# Mutations in a nanobody designed against bacterial aspartate aminotransferase

Target, bacterial aspartate aminotransferase (possibly a single domain): MVATILSNEALRAIWEQELTDMRQRIHRMRQLFVNTLQEKGAEQDFSFIINQNGMFSFSGLTKEQVLRLRDEFGVYAVNSGRVNVAGMTPDNMAPLCEAIVAVL

Starting nanobody, numbered sequentially along the chain: EVQLAESGGGLVEPGGSLRLSCAASGRFSPFDGLGWGRQAPGKQRELVATIDVFGDTEYVDSVKGRFTISRDNAKNTVYLQMNSLKPEDTAVYYCNAERPLPGFFIEESWGQGTQVTVSS

Modelled complex:
């Protein structure tokens, strides 16, 4: 039984490494997000998003644009314009960015 | 569903300090974002501070340097230390949770609120 139990220090190290890996992936998705918006024809500069940290980003969208995303495209940003970057992937990036460009 | 319980509001003189607390329970995950919003009379509710699982924080400009958000993941509790309070900080303060959903979506939840009054 005891041979599989990790110490508190070992569990903390595993957790910290998992958080580091997640943070690195999220940073890559922020870069892909901004690049994809540019490629899809966004005239606004969204590069400020690359300088934000963490799992969530303020998108810079207005409440009216957020409502259009929800109503017209089924993209559910909260009213503040924050989005979940941790859930972005290379596969879902294009449709997300197409929807955002459409409501700009 | 997540349950959010705020405490620590009250009446304070300008220049004073308060510390708000919010315990998260129910369907709460350490990966959920936590934060504080406020709603002043006649105004819309605004997020003022957020903190995620990484400890990354964001603040609106009007509170930067005066408010500090922190979280205790062992207790599922988020705190807002409010220093140098001004009359314009008077509002109902709400605890906020942001659950990351599949894709890029967020499920947002709000507590019941705690009144903060800064009065000379």
């Amino acid at each position: 039984m005891v041979a599989t139990i990790l110490s508190n220090e070992a569990l903390r190290a595993i957790w910290e490494q998992e958080l580091t890996d997640m943070r690195q992936r999220i940073h890559r998705m922020r870069q892909l997000f901004v690049n994809t918006l540019q490629e899809k024809g966004a005239e606004q500069d969204f590069s400020f998003i690359i300088n934000q940290n963490g799992m969530f980003s303020f998108s810079g969208l207005t409440k009216e644009q957020v409502l259009r995303l929800r109503d017209e495209f089924g993209v559910y940003a909260v009213n503040s314009g924050r989005v979940n970057v941790a859930g972005m992937t290379p596969d879902n990036m294009a449709p997300l960015c197409e929807a955002i460009v459409a409501v700009l | 569903e997540v349950q959010l319980a705020e405490s620590g509001g009250g009446l304070v003189e300008p220049g004073g300090s308060l510390r708000l607390s919010c315990a998260a329970s129910g369907r709460f995950s350490p990966f959920d974002g936590l934060g504080w919003g406020r709603q002043a009379p006649g105004k819309q509710r605004e997020l003022v501070a957020t903190i995620d699982v990484f400890g990354d924080t964001e603040y609106v400009d009007s509170v930067k340097g005066r408010f500090t958000i922190s979280r205790d993941n062992a207790k599922n509790t988020v705190y807002l230390q409010m220093n140098s309070l001004k009359p314009e900080d008077t509002a109902v303060y709400y605890c906020n949770a942001e659950r990351p959903l599949p894709g890029f979506f967020i499920e947002e939840s709000w507590g019941q609120g705690t009144q903060v009054t800064v009065s000379s």

All structures and binding outcomes were computed, and none was measured.

## Aspartate 52 to asparagine, glutamate 108 to valine

With Asn52 and Val108 introduced, predicted binding was severely impaired relative to the starting design, which remained the reference. In CDR2, Asp52 had hydrogen-bonded to the backbone of target Met55 and rested against Phe56, whereas asparagine met only target Gly54. Neighboring CDR2 contacts also disappeared, suggesting that the carboxylate helped seat this loop. In CDR3, Val108 merely grazed target Val78, against which glutamate had packed.

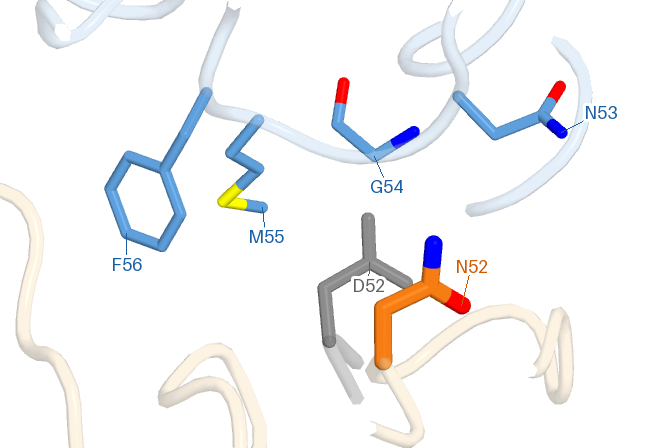
Aspartate 52 (gray) to asparagine (orange), with target Asn53, Gly54, Met55 and Phe56 (blue). Only one of the repeated predictions is pictured each time, with dashes for its possible hydrogen bonds; the discussion ignores those that don't recur across predictions.

## Phenylalanine 31 to valine, proline 100 to tyrosine

Val31 and Tyr100 yielded a binder predicted to grip the target far less firmly than the reference. Phe31 in CDR1 had covered the target's helical Trp15 and Met22, and Pro100 in CDR3 had lain against target Met55 and Phe56. The mutant could not be placed reliably, so the effects of shrinking one hydrophobic side chain and enlarging the other remained unresolved.

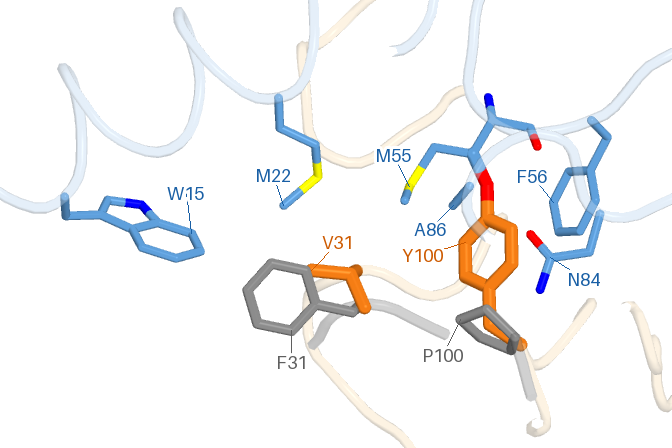
Phenylalanine 31 to valine and proline 100 to tyrosine, with target Trp15, Met22, Met55 and Phe56.

## Proline 30 to isoleucine, phenylalanine 54 to isoleucine

Isoleucines at 30 and 54 were predicted to be unfavorable for binding. Position 30 made no lasting contact in either form. In CDR2, Phe54 had spanned target Leu19, Met22, Arg23, Ile26, Gly54 and Met55. Isoleucine kept Leu19, Met22 and Arg23 but lost the rest, suggesting that this site suits a broad ring. Binder Phe31 also left the target helix.

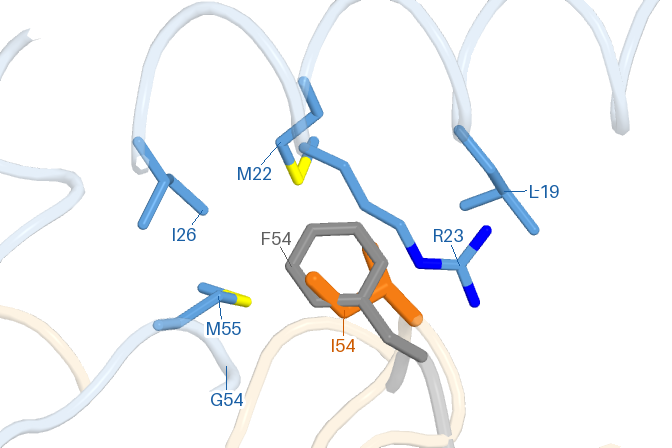
Phenylalanine 54 to isoleucine, with target Leu19, Met22, Arg23 and Ile26.

## Phenylalanine 31 to valine, phenylalanine 54 to arginine

When Val31 and Arg54 were introduced, the prediction was a large impairment, with no dependable binding pose. Both original rings had packed against the target helix bearing Met22. Their removal, together with a positive charge in a largely hydrophobic site near target Arg23, plausibly undermined this patch.

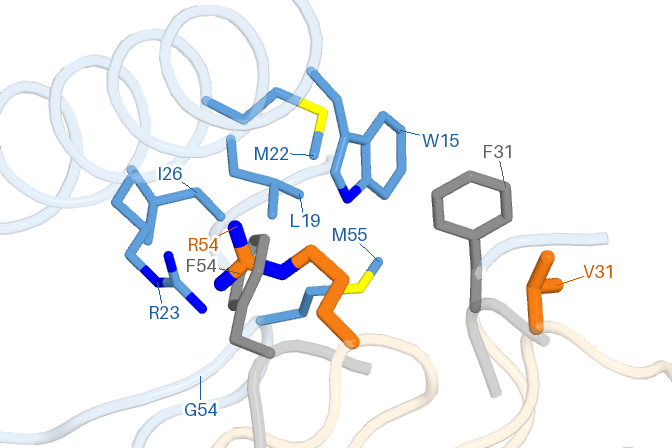
Phenylalanine 31 to valine and phenylalanine 54 to arginine, with target Trp15, Met22 and Arg23.

## Glutamate 58 to glutamine, phenylalanine 104 to proline

Gln58 and Pro104 gave a binder expected to hold the target more firmly, and it became the reference. Glu58 in CDR2 had made no persistent contact. Glutamine, which both donates and accepts hydrogen bonds, bonded to target Arg82 and the backbones of Asn53 and Phe56, and packed on target Phe58. In CDR3, Pro104 gave up phenylalanine's contacts with target Val75 and Asn92 but retained Met88, Leu96 and the backbone bond to Asn84. Either mutation could have contributed.

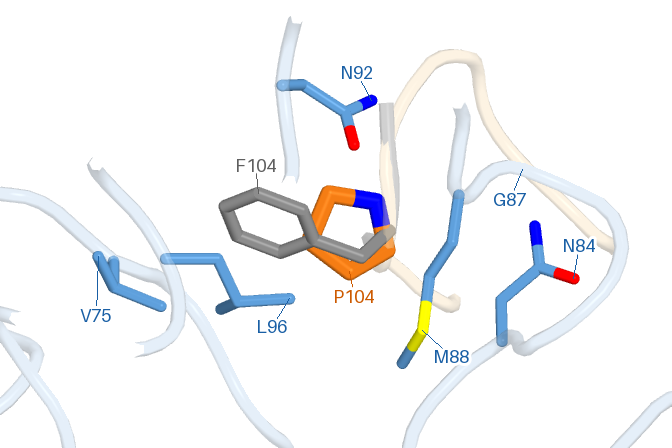
Phenylalanine 104 to proline, with target Val75, Asn84, Met88, Asn92 and Leu96.

## Isoleucine 106 to arginine, glutamate 108 to leucine

Arg106 with Leu108 was highly unfavorable for predicted binding, and no pose could be assigned with confidence. Ile106 had nestled among target Phe56, Val78, Arg82, Val83 and Asn84. Arginine probably fitted poorly there and brought like charges together, although replacing Glu108 beside target Val78 may also have mattered.

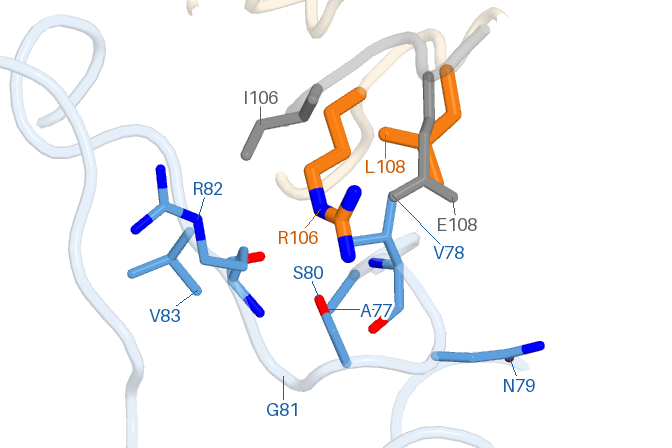
Isoleucine 106 to arginine and glutamate 108 to leucine, overlaid on the reference pose with target Val78, Arg82 and Val83.

## Glutamate 98 to lysine, glutamate 108 to methionine

With Lys98 and Met108 in CDR3, modelled binding deteriorated sharply and the pose was uncertain. Glu98 had packed on target Phe56 and formed a salt bridge with Arg82, an attraction that lysine would turn into repulsion. Glu108, beside target Val78, was removed at the same time, so charge reversal was not established as the cause.

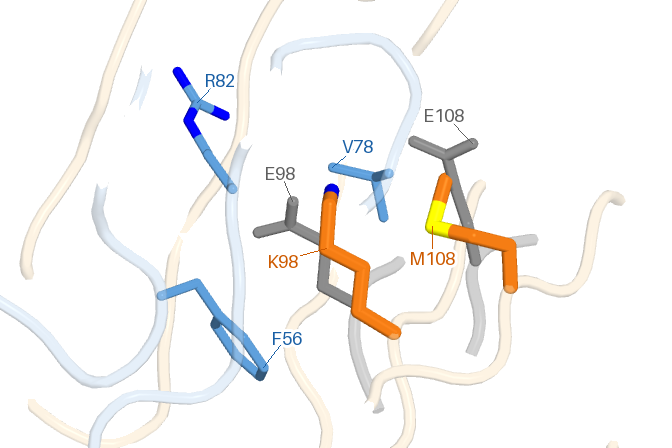
Glutamate 98 to lysine and glutamate 108 to methionine, with target Phe56, Val78 and Arg82.

## Glutamine 58 to asparagine, proline 104 to aspartate

Asn58 and Asp104 produced a binder with a much weaker predicted grip and no well-defined pose. The shorter amide may have been unable to reach glutamine's partners, target Asn53, Phe56 and Arg82. Aspartate placed a charge where proline had met the nonpolar target residues Met88 and Leu96.

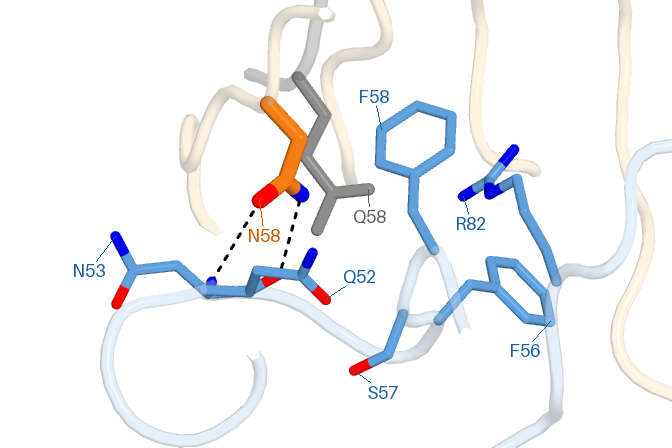
Glutamine 58 to asparagine, with target Asn53, Phe56, Phe58 and Arg82.

## Glycine 33 to isoleucine, glutamine 58 to glutamate

Ile33 with the restored Glu58 was predicted to be strongly unfavorable. In CDR1, isoleucine packed on target Phe56, which glycine had only brushed, but binder Asp52 lost its contact with that ring. Glu58 lost glutamine's hydrogen bonds and scarcely reached target Asn53, consistent with a carboxylate being unable to donate to backbone carbonyls.

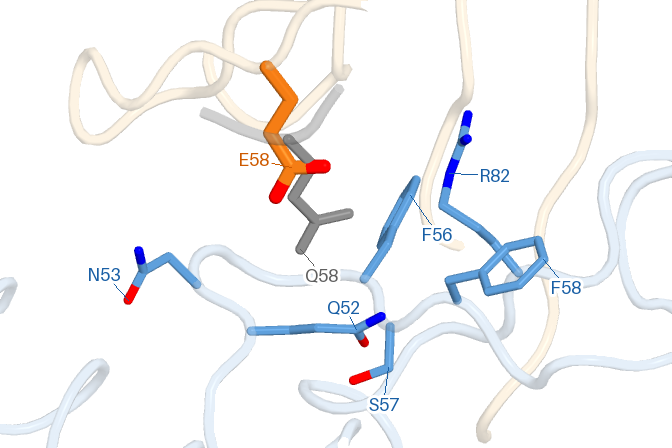
Glutamine 58 to glutamate, with target Asn53, Phe56, Phe58 and Arg82.

## Glutamine 58 to leucine, glycine 103 to methionine

Introducing Leu58 and Met103 led to a large predicted impairment. Leucine, lacking glutamine's amide, kept no stable target contact. In CDR3, the backbone of Gly103 had hydrogen-bonded to target Asn84, whereas methionine only skimmed Asn84, Gly87 and Asn92. A side chain here may have disturbed the loop's close approach.

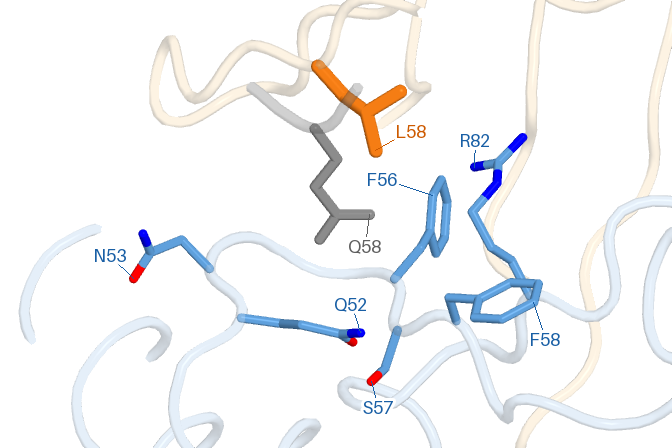
Glutamine 58 to leucine, with target Asn53, Phe56, Phe58 and Arg82.

## Aspartate 56 to tryptophan, glycine 103 to leucine

Trp56 and Leu103 yielded a binder computed to hold the target far less firmly. In the reference, Asp56 of CDR2 formed a salt bridge with target Arg23 and a hydrogen bond to the backbone of target Gly54. Tryptophan lost both while still packing on target Asn53 and Gly54. Leu103 touched target Asn92 but, like methionine, forfeited the backbone bond to Asn84.

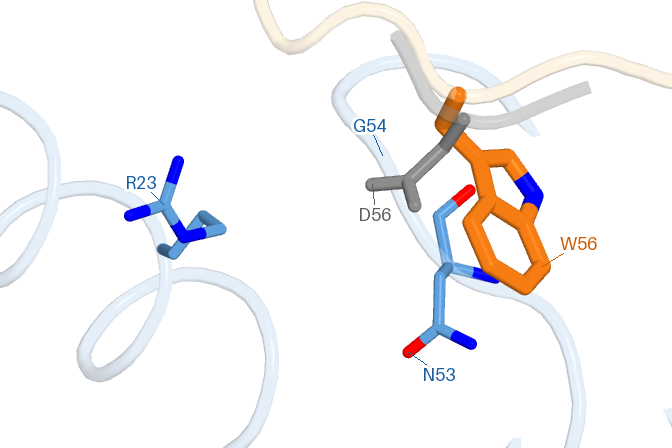
Aspartate 56 to tryptophan, with target Arg23, Asn53 and Gly54.

## Valine 53 to isoleucine, phenylalanine 105 to threonine

Ile53 with Thr105 was favorable for predicted binding, and this mutant became the reference. In CDR2, Val53 had packed on target Met55, while the longer isoleucine met Trp15 instead. In CDR3, Phe105 had covered target Val75 and Tyr76 and bonded through its backbone to Asn84. Threonine kept only Tyr76 but added a hydrogen bond to its backbone, suggesting that this target loop accommodates a small polar partner. Binder Pro104 shifted from target Met88 to Val83.

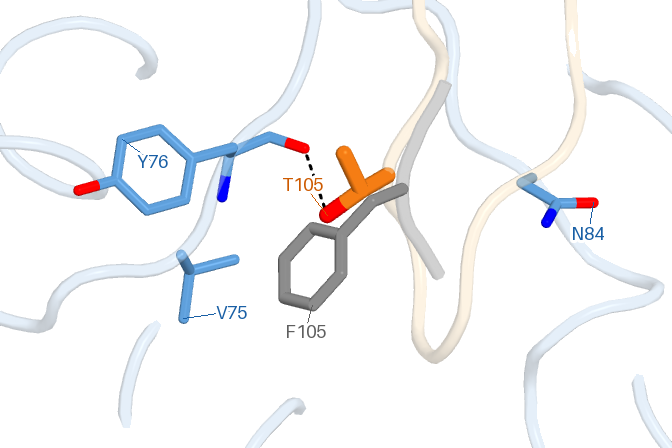
Phenylalanine 105 to threonine, with target Val75, Tyr76 and Asn84.

## Isoleucine 53 to tyrosine, proline 104 to leucine

With Tyr53 and Leu104 in place, predicted binding was greatly impaired. Tyrosine added target Leu19 to the Trp15 contact, and leucine exchanged target Val83 for Met88 while keeping Leu96 and the Asn84 bond. These contacts did not explain the decline. However, binder Gly103 and Thr105 lost their hydrogen bonds to the backbones of target Gly87 and Tyr76, respectively, so CDR3 may have shifted.

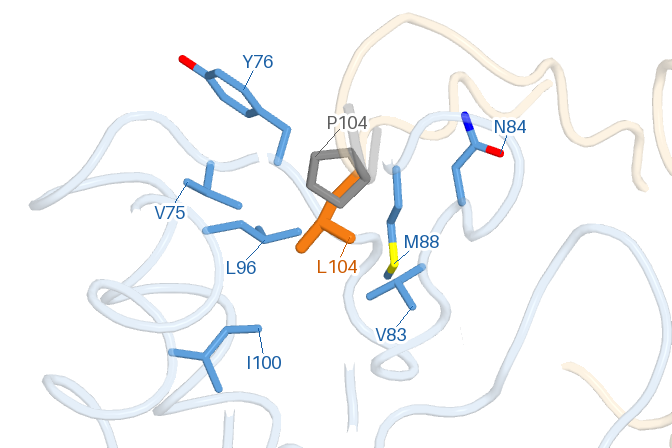
Proline 104 to leucine, with target Val83, Asn84, Met88 and Leu96.

## Proline 100 to leucine, threonine 105 to tyrosine

Leu100 and Tyr105 gave a binder predicted to grip much less firmly. Leucine kept proline's packing on target Met55 and Phe56 and added Asn84, but the backbone bonds from binder Leu101 to target Asn84 and binder Gly103 to target Gly87 disappeared. Proline's rigidity may have supported that arrangement. Tyr105 packed on target Val75 and abandoned threonine's contacts with Tyr76.

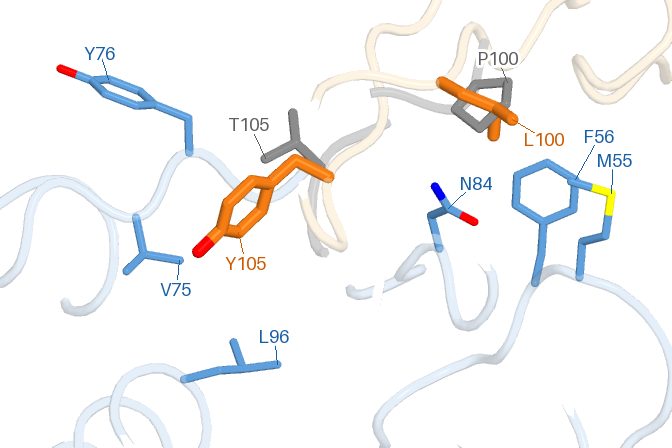
Proline 100 to leucine and threonine 105 to tyrosine, with target Met55, Phe56, Val75 and Tyr76.

## Phenylalanine 31 to proline, proline 100 to serine

Pro31 with Ser100 was computed to be unfavorable for binding. Position 31 withdrew from target Trp15 and Met22, and binder Ile53 also left Trp15. Ser100 kept target Phe56, lost Met55 and hydrogen-bonded to Asn84. That bond and new packing by binder Asp32 on target Met55 and Phe56 apparently did not compensate.

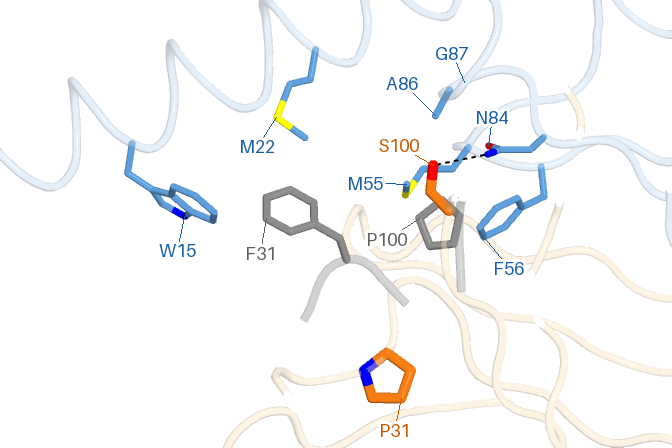
Phenylalanine 31 to proline and proline 100 to serine, with target Trp15, Met22, Met55, Phe56 and Asn84.

## Arginine 99 to lysine, threonine 105 to asparagine

When Lys99 and Asn105 were introduced, predicted binding improved, making this mutant the reference. Position 99 in CDR3 had no consistent target contact before or after. Asparagine preserved threonine's interactions with target Tyr76 and regained the backbone bond to Asn84, while binder Ile106 gained a backbone bond to Tyr76. This closer pairing may have outweighed the loss of bonds from binder Gln58 and Gly103 to the target backbone, although an indirect effect of Lys99 was not excluded.

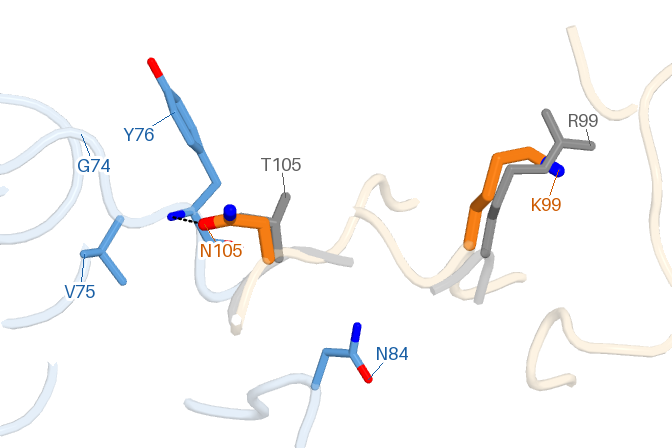
Arginine 99 to lysine and threonine 105 to asparagine, with target Val75, Tyr76 and Asn84.

## Final design and interface requirements

The best design overall carried valine 53 to isoleucine, glutamate 58 to glutamine, arginine 99 to lysine, phenylalanine 104 to proline and phenylalanine 105 to asparagine. Its interface was modelled with confidence, and its predicted binding far exceeded that of the starting design.

Final sequence: EVQLAESGGGLVEPGGSLRLSCAASGRFSPFDGLGWGRQAPGKQRELVATIDIFGDTQYVDSVKGRFTISRDNAKNTVYLQMNSLKPEDTAVYYCNAEKPLPGPNIEESWGQGTQVTVSS

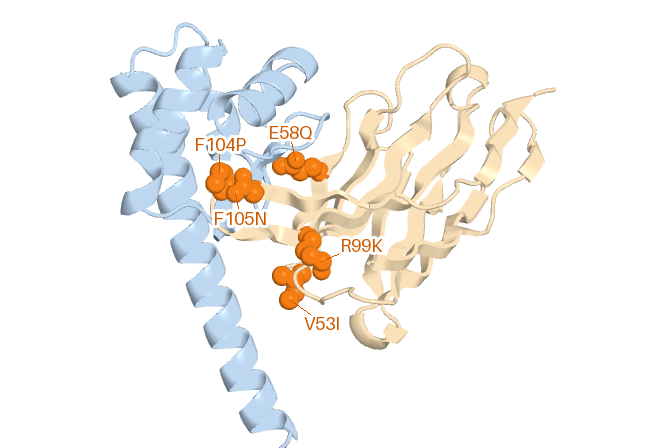
The final complex, with the target pale blue, the binder pale orange and side chains differing from the start as orange spheres.

Because mutations were paired, preferences at individual positions remained inferences. Against the target helix spanning Trp15 to Ile26, the predictions favored aromatic rings at binder positions 31 and 54 and an aliphatic residue at 53. They favored binder carboxylates at 52 for the target Met55 backbone, at 56 for Arg23 and at 98 for Arg82, along with glutamine at 58 beside target Phe58 and Arg82.

In CDR3, the predictions favored Pro100, Gly103 and Pro104 in a loop whose backbone bonded to target Asn84, a small polar residue at 105 facing target Tyr76, and a hydrophobic Ile106 against target Phe56, Val78 and Val83. They disfavored mutants that removed the helix-facing rings, placed positive charge near target Arg23 or Arg82, added bulk at binder positions 33, 100 or 103, or made Glu108 hydrophobic.